The target is a DUF2867 domain-containing protein from Arcobacteraceae.

Target sequence: MKGICLSSIIYDSKVLEYIDRVDYTDSFETKVSSGETIKELYLELVNSKSKTTDFLMYIRNKIMSIFGVKTVDKNINDDFTVGSKIGLFKIYYISDTEIIAGEKDWHLDFCVSFFKKDDKVMLSTIVKYNNGFGKIYMNIIKPFHKLLVKNSLKKLNK

Starting minibinder: QPSPSKRMLRNAAGLLEPFRGAPPEQKRRGAEDTLEFLFRRYPDASPDDREEARRQARAVLDA

Backbone model:
């Protein structure tokens, strides 16, 4: 996908304070406008109105329903407080440089790290499997997850 | 209960895996960033376990 590059977790990220085992991870980055704050960029990321994103969410939720796992609904809340849900996930941490959000479930835990540095943002996902079902489930949804993340990140690209 | 050093090494394998087979510049930067992150996150990791993390990173660079 043009404008989206493979990335890594930056050394001053706090993401491993919120999830303690890396069973799966991916990281992608894109260039963004230097004039936007991390909160503005995060709201744009999670509130995108794309037919492609909506279709990928529908497919992901169908797969989750078939496996009997909790589906996620998009939250249009813009209350940036720890413990609030903005978009898909509960906010764990907010600073000028990083937003960490995620969910804990019986089959797996995950965190996302949204990191702003210079003219780039990096979106990283970390998954911890709580059992073998979580591992199988994650491997089934992985391609839909990657495409969803890249499409969402693409909307921030400048 | 694994020691902090052993947790670092386990997480190193997971964090480095996405760079396996990536273009050379992305591999190099990803491996460097990953080691820097791990060593800052696990400041008490033993020298032997730090060297093992570097070996894992080199293995990814060679893939």
């Amino acid at each position: 996908m043009k404008g989206i590059c493979l990335s890594s977790i930056i050394y001053d990220s706090k993401v491993l304070e919120y999830i303690d085992r890396v069973d799966y991870t991916d990281s992608f980055e894109t260039k963004v406008s230097s004039g936007e704050t991390i909160k503005e960029l995060y709201l744009e990321l999670v509130n995108s109105k794309s037919k492609t994103t909506d279709f990928l969410m529908y497919i992901r939720n169908k797969i989750m329903s078939i496996f009997g796992v909790k589906t996620v609904d998009k939250n249009i809340n813009d209350d940036f407080t720890v413990g609030s849900k903005i978009g898909l996930f509960k906010i764990y941490y907010i600073s000028d440089t990083e937003i960490i959000a995620g969910e804990k479930d019986w089959h797996l835990d995950f965190c996302v790290s949204f990191f702003k540095k210079d003219d780039k943002v990096m979106l990283s996902t970390i998954v911890k499997y709580n059992n073998g079902f979580g591992k199988i489930y994650m491997n089934i949804i992985k391609p839909f997850h990657k495409l969803l993340v890249k499409n969402s990140l693409k909307k921030l690209n400048k | 209960q694994p020691s902090p050093s052993k947790r670092m090494l386990r997480n190193a394998a997971g964090l480095l895996e996405p760079f396996r087979g990536a273009p050379p510049e992305q591999k190099r930067r990803g491996a460097e960033d990953t080691l820097e992150f791990l060593f800052r996150r696990y400041p008490d990791a033993s020298p032997d376990d730090r060297e093992e993390a570097r070996r894992q990173a080199r293995a990814v660079l060679d893939a």

All structures and binding effects here come from computation, not experiment.

## Design 1

Q: What is the effect on binding of serine in place of the binder's Ala22, leucine in place of Phe37 and lysine in place of Tyr42?

A: Negative, and strongly so in the prediction. Phe37 lies against target Ile9, Tyr11, Ser13 and Leu16, whereas leucine keeps only Ile9 and Tyr11. Lys42 gives up a faint contact with target Leu16, Ser22 still grazes target Leu6, and the binder shifts. We cannot blame any one mutation.

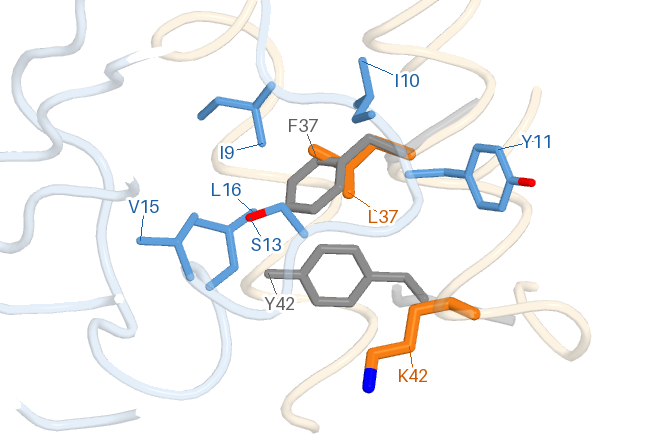
Leucine replaces Phe37 and lysine Tyr42 near target Ile9, Tyr11 and Leu16, with old side chains gray, new ones orange and target residues blue. Each close-up shows one of several predicted models, with close polar atoms joined by dashes; the discussion ignores those that don't recur across predictions.

## Design 2

Q: How would binding shift with valine in place of Gly14?

A: It is predicted to strengthen. In the first helix, glycine only brushes target Val22 and Thr25, while valine settles against Val22, Asp23 and Tyr24, probably filling empty space with nonpolar surface. This design becomes the parent for the next mutations.

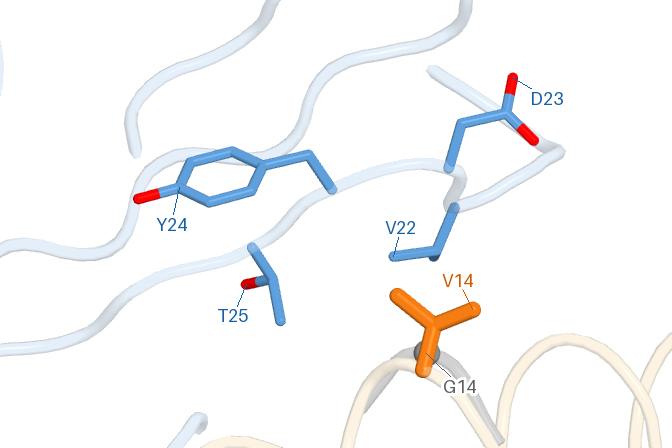
Valine replaces Gly14 beside target Val22 through Thr25.

## Design 3

Q: Quickly, does glutamine in place of Leu15 improve binding?

A: No, predicted binding is much worse. Leu15 rests on target Val22 and Thr25; glutamine keeps only Thr25. Binder Asn11 also loses its hydrogen bonds to the target backbone at Asp20 and Val22, and binder Asp33 its bond to target Ser8. A polar amide seems a poor partner for valine's methyl groups.

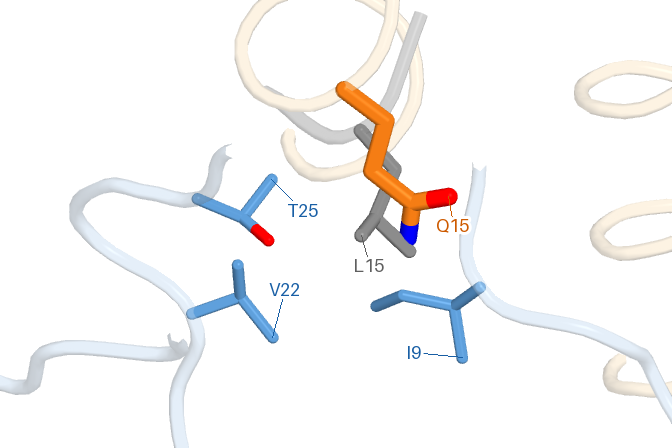
Glutamine replaces Leu15 near target Ile9, Val22 and Thr25.

## Design 4

Q: Is isoleucine in place of Val14, with methionine in place of Leu15 and phenylalanine in place of Tyr42, worth pursuing?

A: No, it is expected to bind far worse. Ile14 keeps valine's partners, but Met15 trades target Val22 for Ile9, and Phe42, in a loop, makes no lasting contact. Binder Asn11 again loses its hydrogen bonds. Staying hydrophobic is apparently not enough.

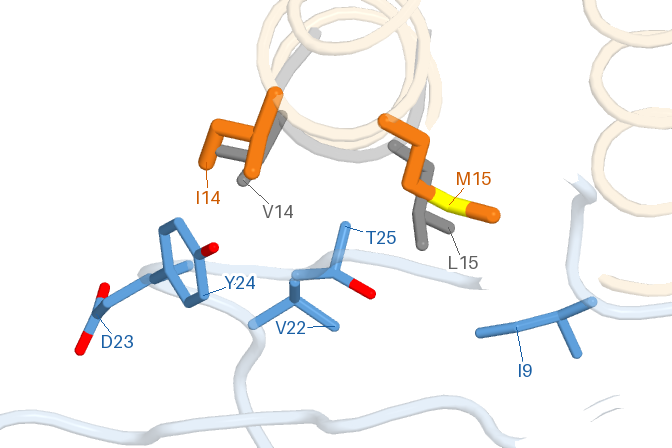
Isoleucine replaces Val14 and methionine Leu15 near target Ile9 and Val22 through Thr25.

## Design 5

Q: With leucine in place of Val14, aspartate in place of Glu36 and histidine in place of Tyr42, is binding better, worse or the same?

A: Much worse, by prediction. The parent sets Val14 against target Val22 through Tyr24, and Glu36 against target Tyr11. The variant cannot be placed reliably on the target, so contacts cannot tell us why.

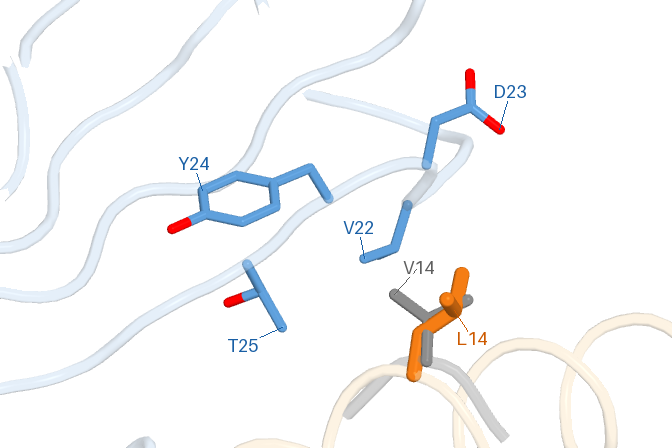
Leucine replaces Val14 near target Val22 through Thr25.

## Design 6

Q: What is the effect of serine in place of Arg10, glutamine in place of Leu15 and glutamate in place of Arg41?

A: Negative, with a large computed drop. Ser10 forfeits the salt bridge to target Asp23, and Glu41 still touches target Leu16 but no longer hydrogen-bonds to its backbone. Gln15 again leaves target Val22; since it is damaging alone, the cost of losing the arginines stays uncertain.

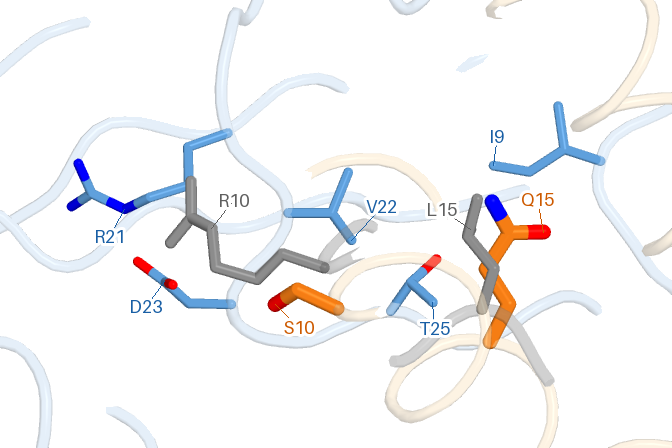
Glutamine replaces Leu15 and serine Arg10 near target Arg21, Val22, Asp23 and Thr25.

## Design 7

Q: How would binding shift with asparagine in place of Gly30, tyrosine in place of Arg40 and isoleucine in place of Arg41, all in the second helix?

A: It is predicted to weaken. Asn30 adds hydrogen bonds to target Ser8 and the Leu6 backbone, where glycine hardly engages. But Tyr40 loses target Asp12, and isoleucine's side chain cannot donate Arg41's hydrogen bond to target Leu16. These losses may outweigh the gain.

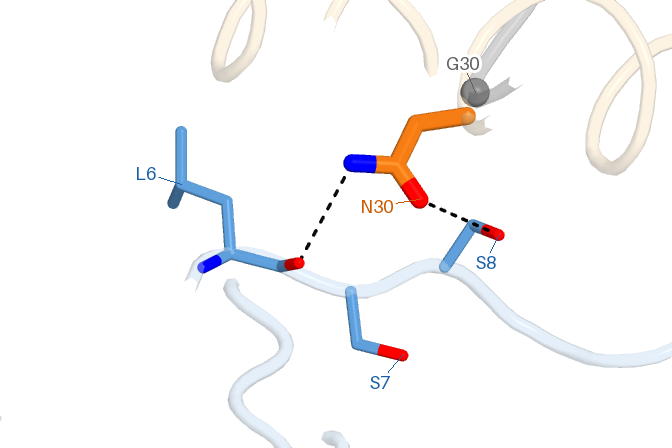
Asparagine replaces Gly30 beside target Leu6, Ser7 and Ser8.

## Design 8

Q: Does isoleucine in place of Leu15 make the binder hold better?

A: No, modelled binding stays about the same. Isoleucine keeps target Val22 and Thr25 and adds Ile9. Unlike glutamine, it preserves nonpolar contact with Val22, which may be what counts. The parent keeps Leu15.

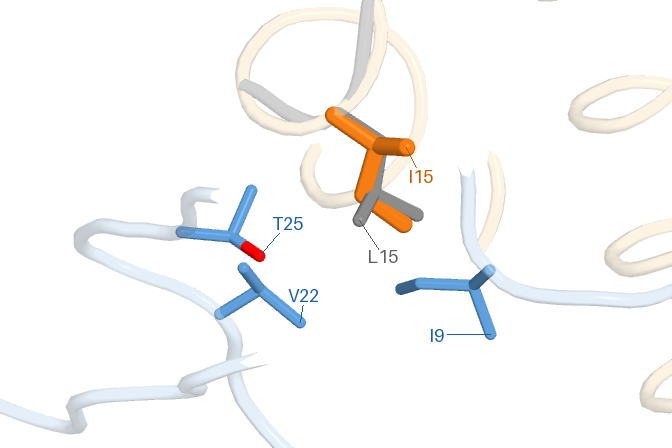
Isoleucine replaces Leu15 near target Ile9, Val22 and Thr25.

## Design 9

Q: Should we pursue lysine in place of Arg7, asparagine in place of Arg10 and proline in place of Leu15?

A: No, predicted binding falls sharply. In the parent, these positions meet the target's Asp20 through Asp23, plus Thr25; here no dependable arrangement emerges. Proline, lacking a backbone amide hydrogen, could disrupt the first helix, though its effect is not isolated.

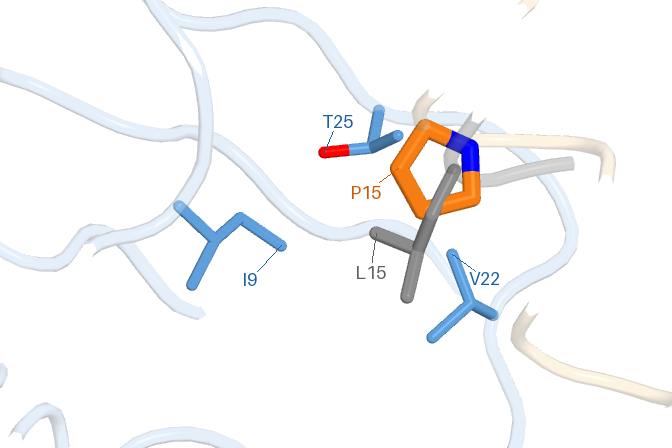
Proline replaces Leu15 near target Ile9, Val22 and Thr25.

## Design 10

Q: Is a design with tryptophan in place of Asp33, tyrosine in place of Glu36 and isoleucine in place of Phe37 better than the parent, worse or the same?

A: Far worse in the model. Trp33 exchanges the hydrogen bond to target Ser8 for contact with Tyr11, Val15 and Ser124. Tyr36 adds target Asp12, but Ile37 retains only target Leu16. The binder moves, and its Phe19 leaves target Leu6 through Ser8. The new rings may fit only by displacing the helices.

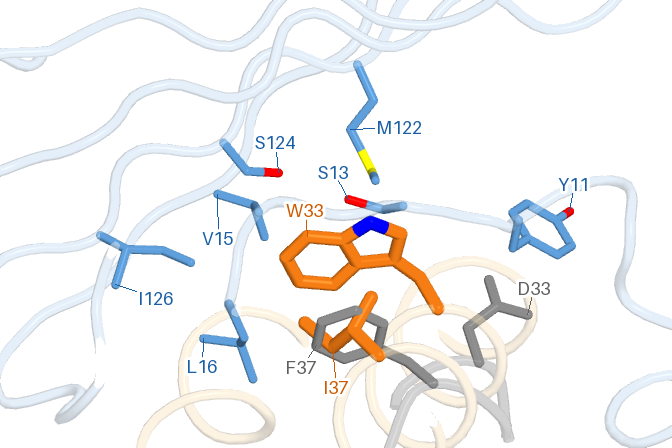
Isoleucine replaces Phe37 and tryptophan Asp33 near target Tyr11, Val15, Leu16 and Ser124.

## Design 11

Q: What verdict describes the effect of leucine in place of Asp33, serine in place of Thr34 and lysine in place of Arg41?

A: Negative; the predicted loss is large. Leu33 cannot keep aspartate's hydrogen bond to target Ser8, although Ser34 now bonds there. Lys41 lets go of target Leu16 despite keeping the charge, and binder Asn11 disengages from target Asp20 and Val22.

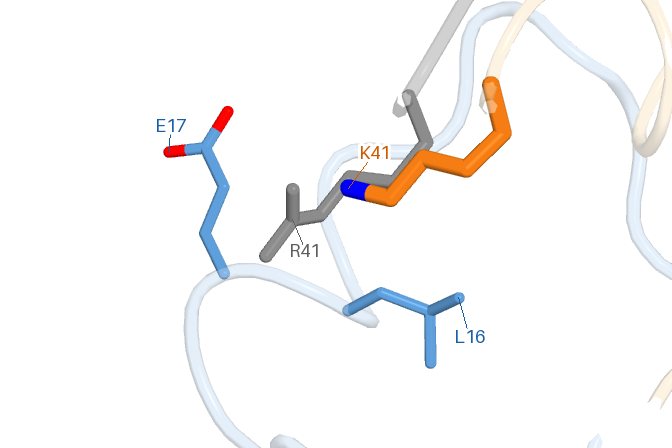
Lysine replaces Arg41 near target Leu16 and Glu17.

## Design 12

Q: Which way would binding move with lysine in place of Arg7, aspartate in place of Asn11 and methionine in place of Glu36?

A: It is expected to weaken greatly. Met36 stays on target Tyr11, but Lys7 scarcely reaches target Asp20. Asp11 loses the hydrogen bonds to the target backbone at Asp20 and Val22, plausibly because a carboxylate cannot donate to carbonyls as an amide can.

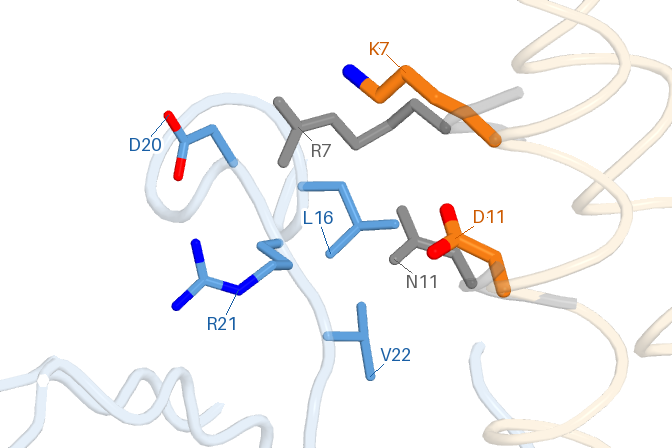
Aspartate replaces Asn11 and lysine Arg7 near target Asp20, Arg21 and Val22.

## Design 13

Q: Quickly, does binding improve with tyrosine in place of Phe19, tyrosine in place of Arg20 and arginine in place of Glu32?

A: Yes, predicted binding goes up. Tyr19 keeps the ring against target Leu6, Ser7 and Ser8 and adds a hydrogen bond to Ser7's backbone, presumably through its hydroxyl. Binder Gln26 and Arg29 also engage target Leu6. Tyr20 and Arg32 make no persistent target contact but could help indirectly. All three mutations pass into the new parent.

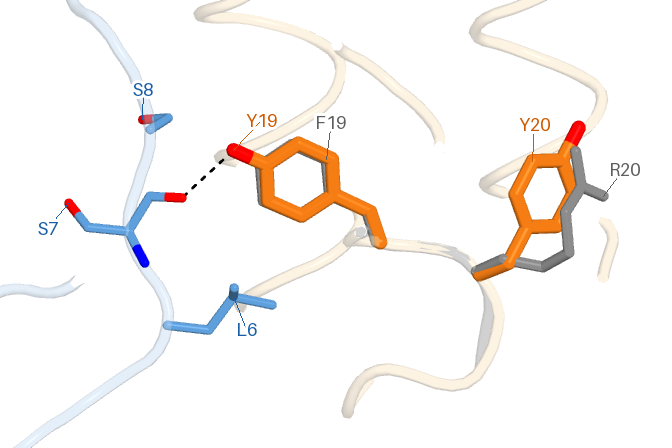
Tyrosines replace Phe19 and Arg20, shown with target Leu6, Ser7 and Ser8.

## Design 14

Q: Is aspartate in place of Phe37 worth pursuing?

A: No, it is computed to bind far worse. Phe37 covers target Ile9, Ile10, Tyr11, Ser13 and Leu16, and with aspartate no trustworthy complex appears. Burying a small charged group on this largely nonpolar patch is probably costly.

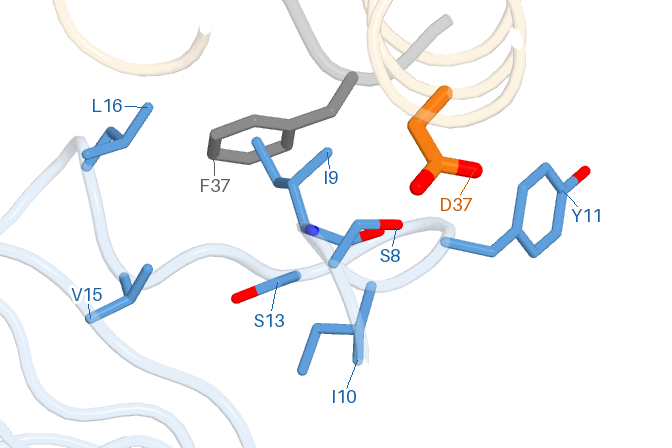
Aspartate replaces Phe37 near target Ile9, Tyr11 and Leu16.

## Design 15

Q: And leucine in place of Phe37: better, worse or the same?

A: About the same, by prediction. Leucine keeps target Ile9, Tyr11 and Leu16, suggesting that hydrophobic coverage matters more than an aromatic ring. Design 1's loss may therefore reflect its other mutations or its different parent. Phe37 stays.

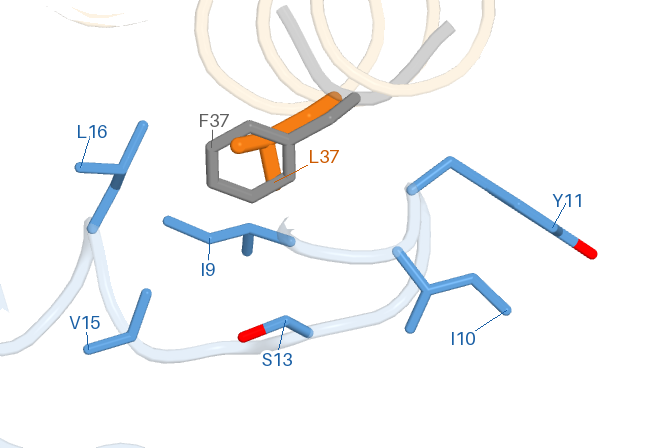
Leucine replaces Phe37 near target Ile9, Tyr11 and Leu16.

## Design 16

Q: What is the effect of glutamate in place of Asn11, methionine in place of Leu15 and leucine in place of Ala22?

A: Negative, with a steep predicted decline. Leu22 sits more firmly on target Leu6, but Glu11 loses the hydrogen bonds to target Asp20 and Val22, and Met15 merely skims target Val22 and Thr25. Binder Arg10, Pro18 and Tyr19 also shed contacts, suggesting that the first helix loosens.

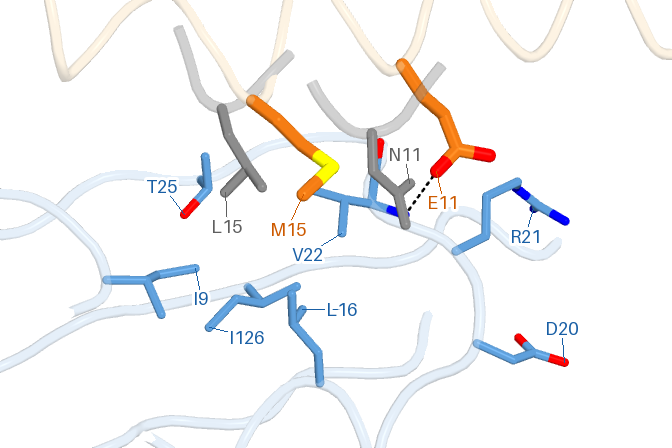
Glutamate replaces Asn11 and methionine Leu15 near target Asp20, Val22 and Thr25.

## What the target wants

The best predicted binder is design 13, carrying Val14, Tyr19, Tyr20 and Arg32: QPSPSKRMLRNAAVLLEPYYGAPPEQKRRGARDTLEFLFRRYPDASPDDREEARRQARAVLDA

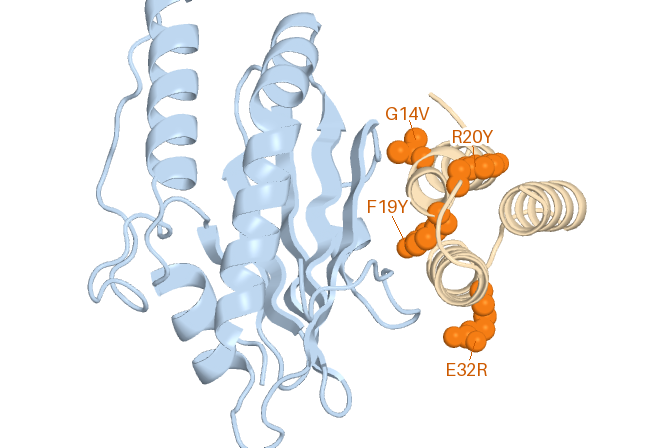
The final complex shows the target in pale blue, the binder in pale orange and side chains changed from the start as orange spheres.

Along the binder's first helix, the predictions favor valine at 14, the only gain traced to a single mutation, and leucine or isoleucine at 15, both positions resting on target Val22. The favored designs keep Asn11 hydrogen-bonded to the target backbone, with Arg7 and Arg10 facing target Asp20 and Asp23. Tyrosine at 19 appears to suit target Leu6 through Ser8, though it is never tested alone.

On the second helix, they favor phenylalanine or leucine at 37, over target Ile9, Tyr11 and Leu16. Less certainly, they favor keeping Asp33 for target Ser8, Arg40 for target Tyr11 and Asp12, and Arg41 for the backbone of target Leu16.

They disfavor glutamine at binder position 15 and aspartate at 37. Acidic residues at 11, methionine or proline at 15, and side chains larger than valine at 14 also fare poorly, although only tested in combinations. New contacts seem unlikely to pay when they come at the expense of the existing packing and hydrogen bonds.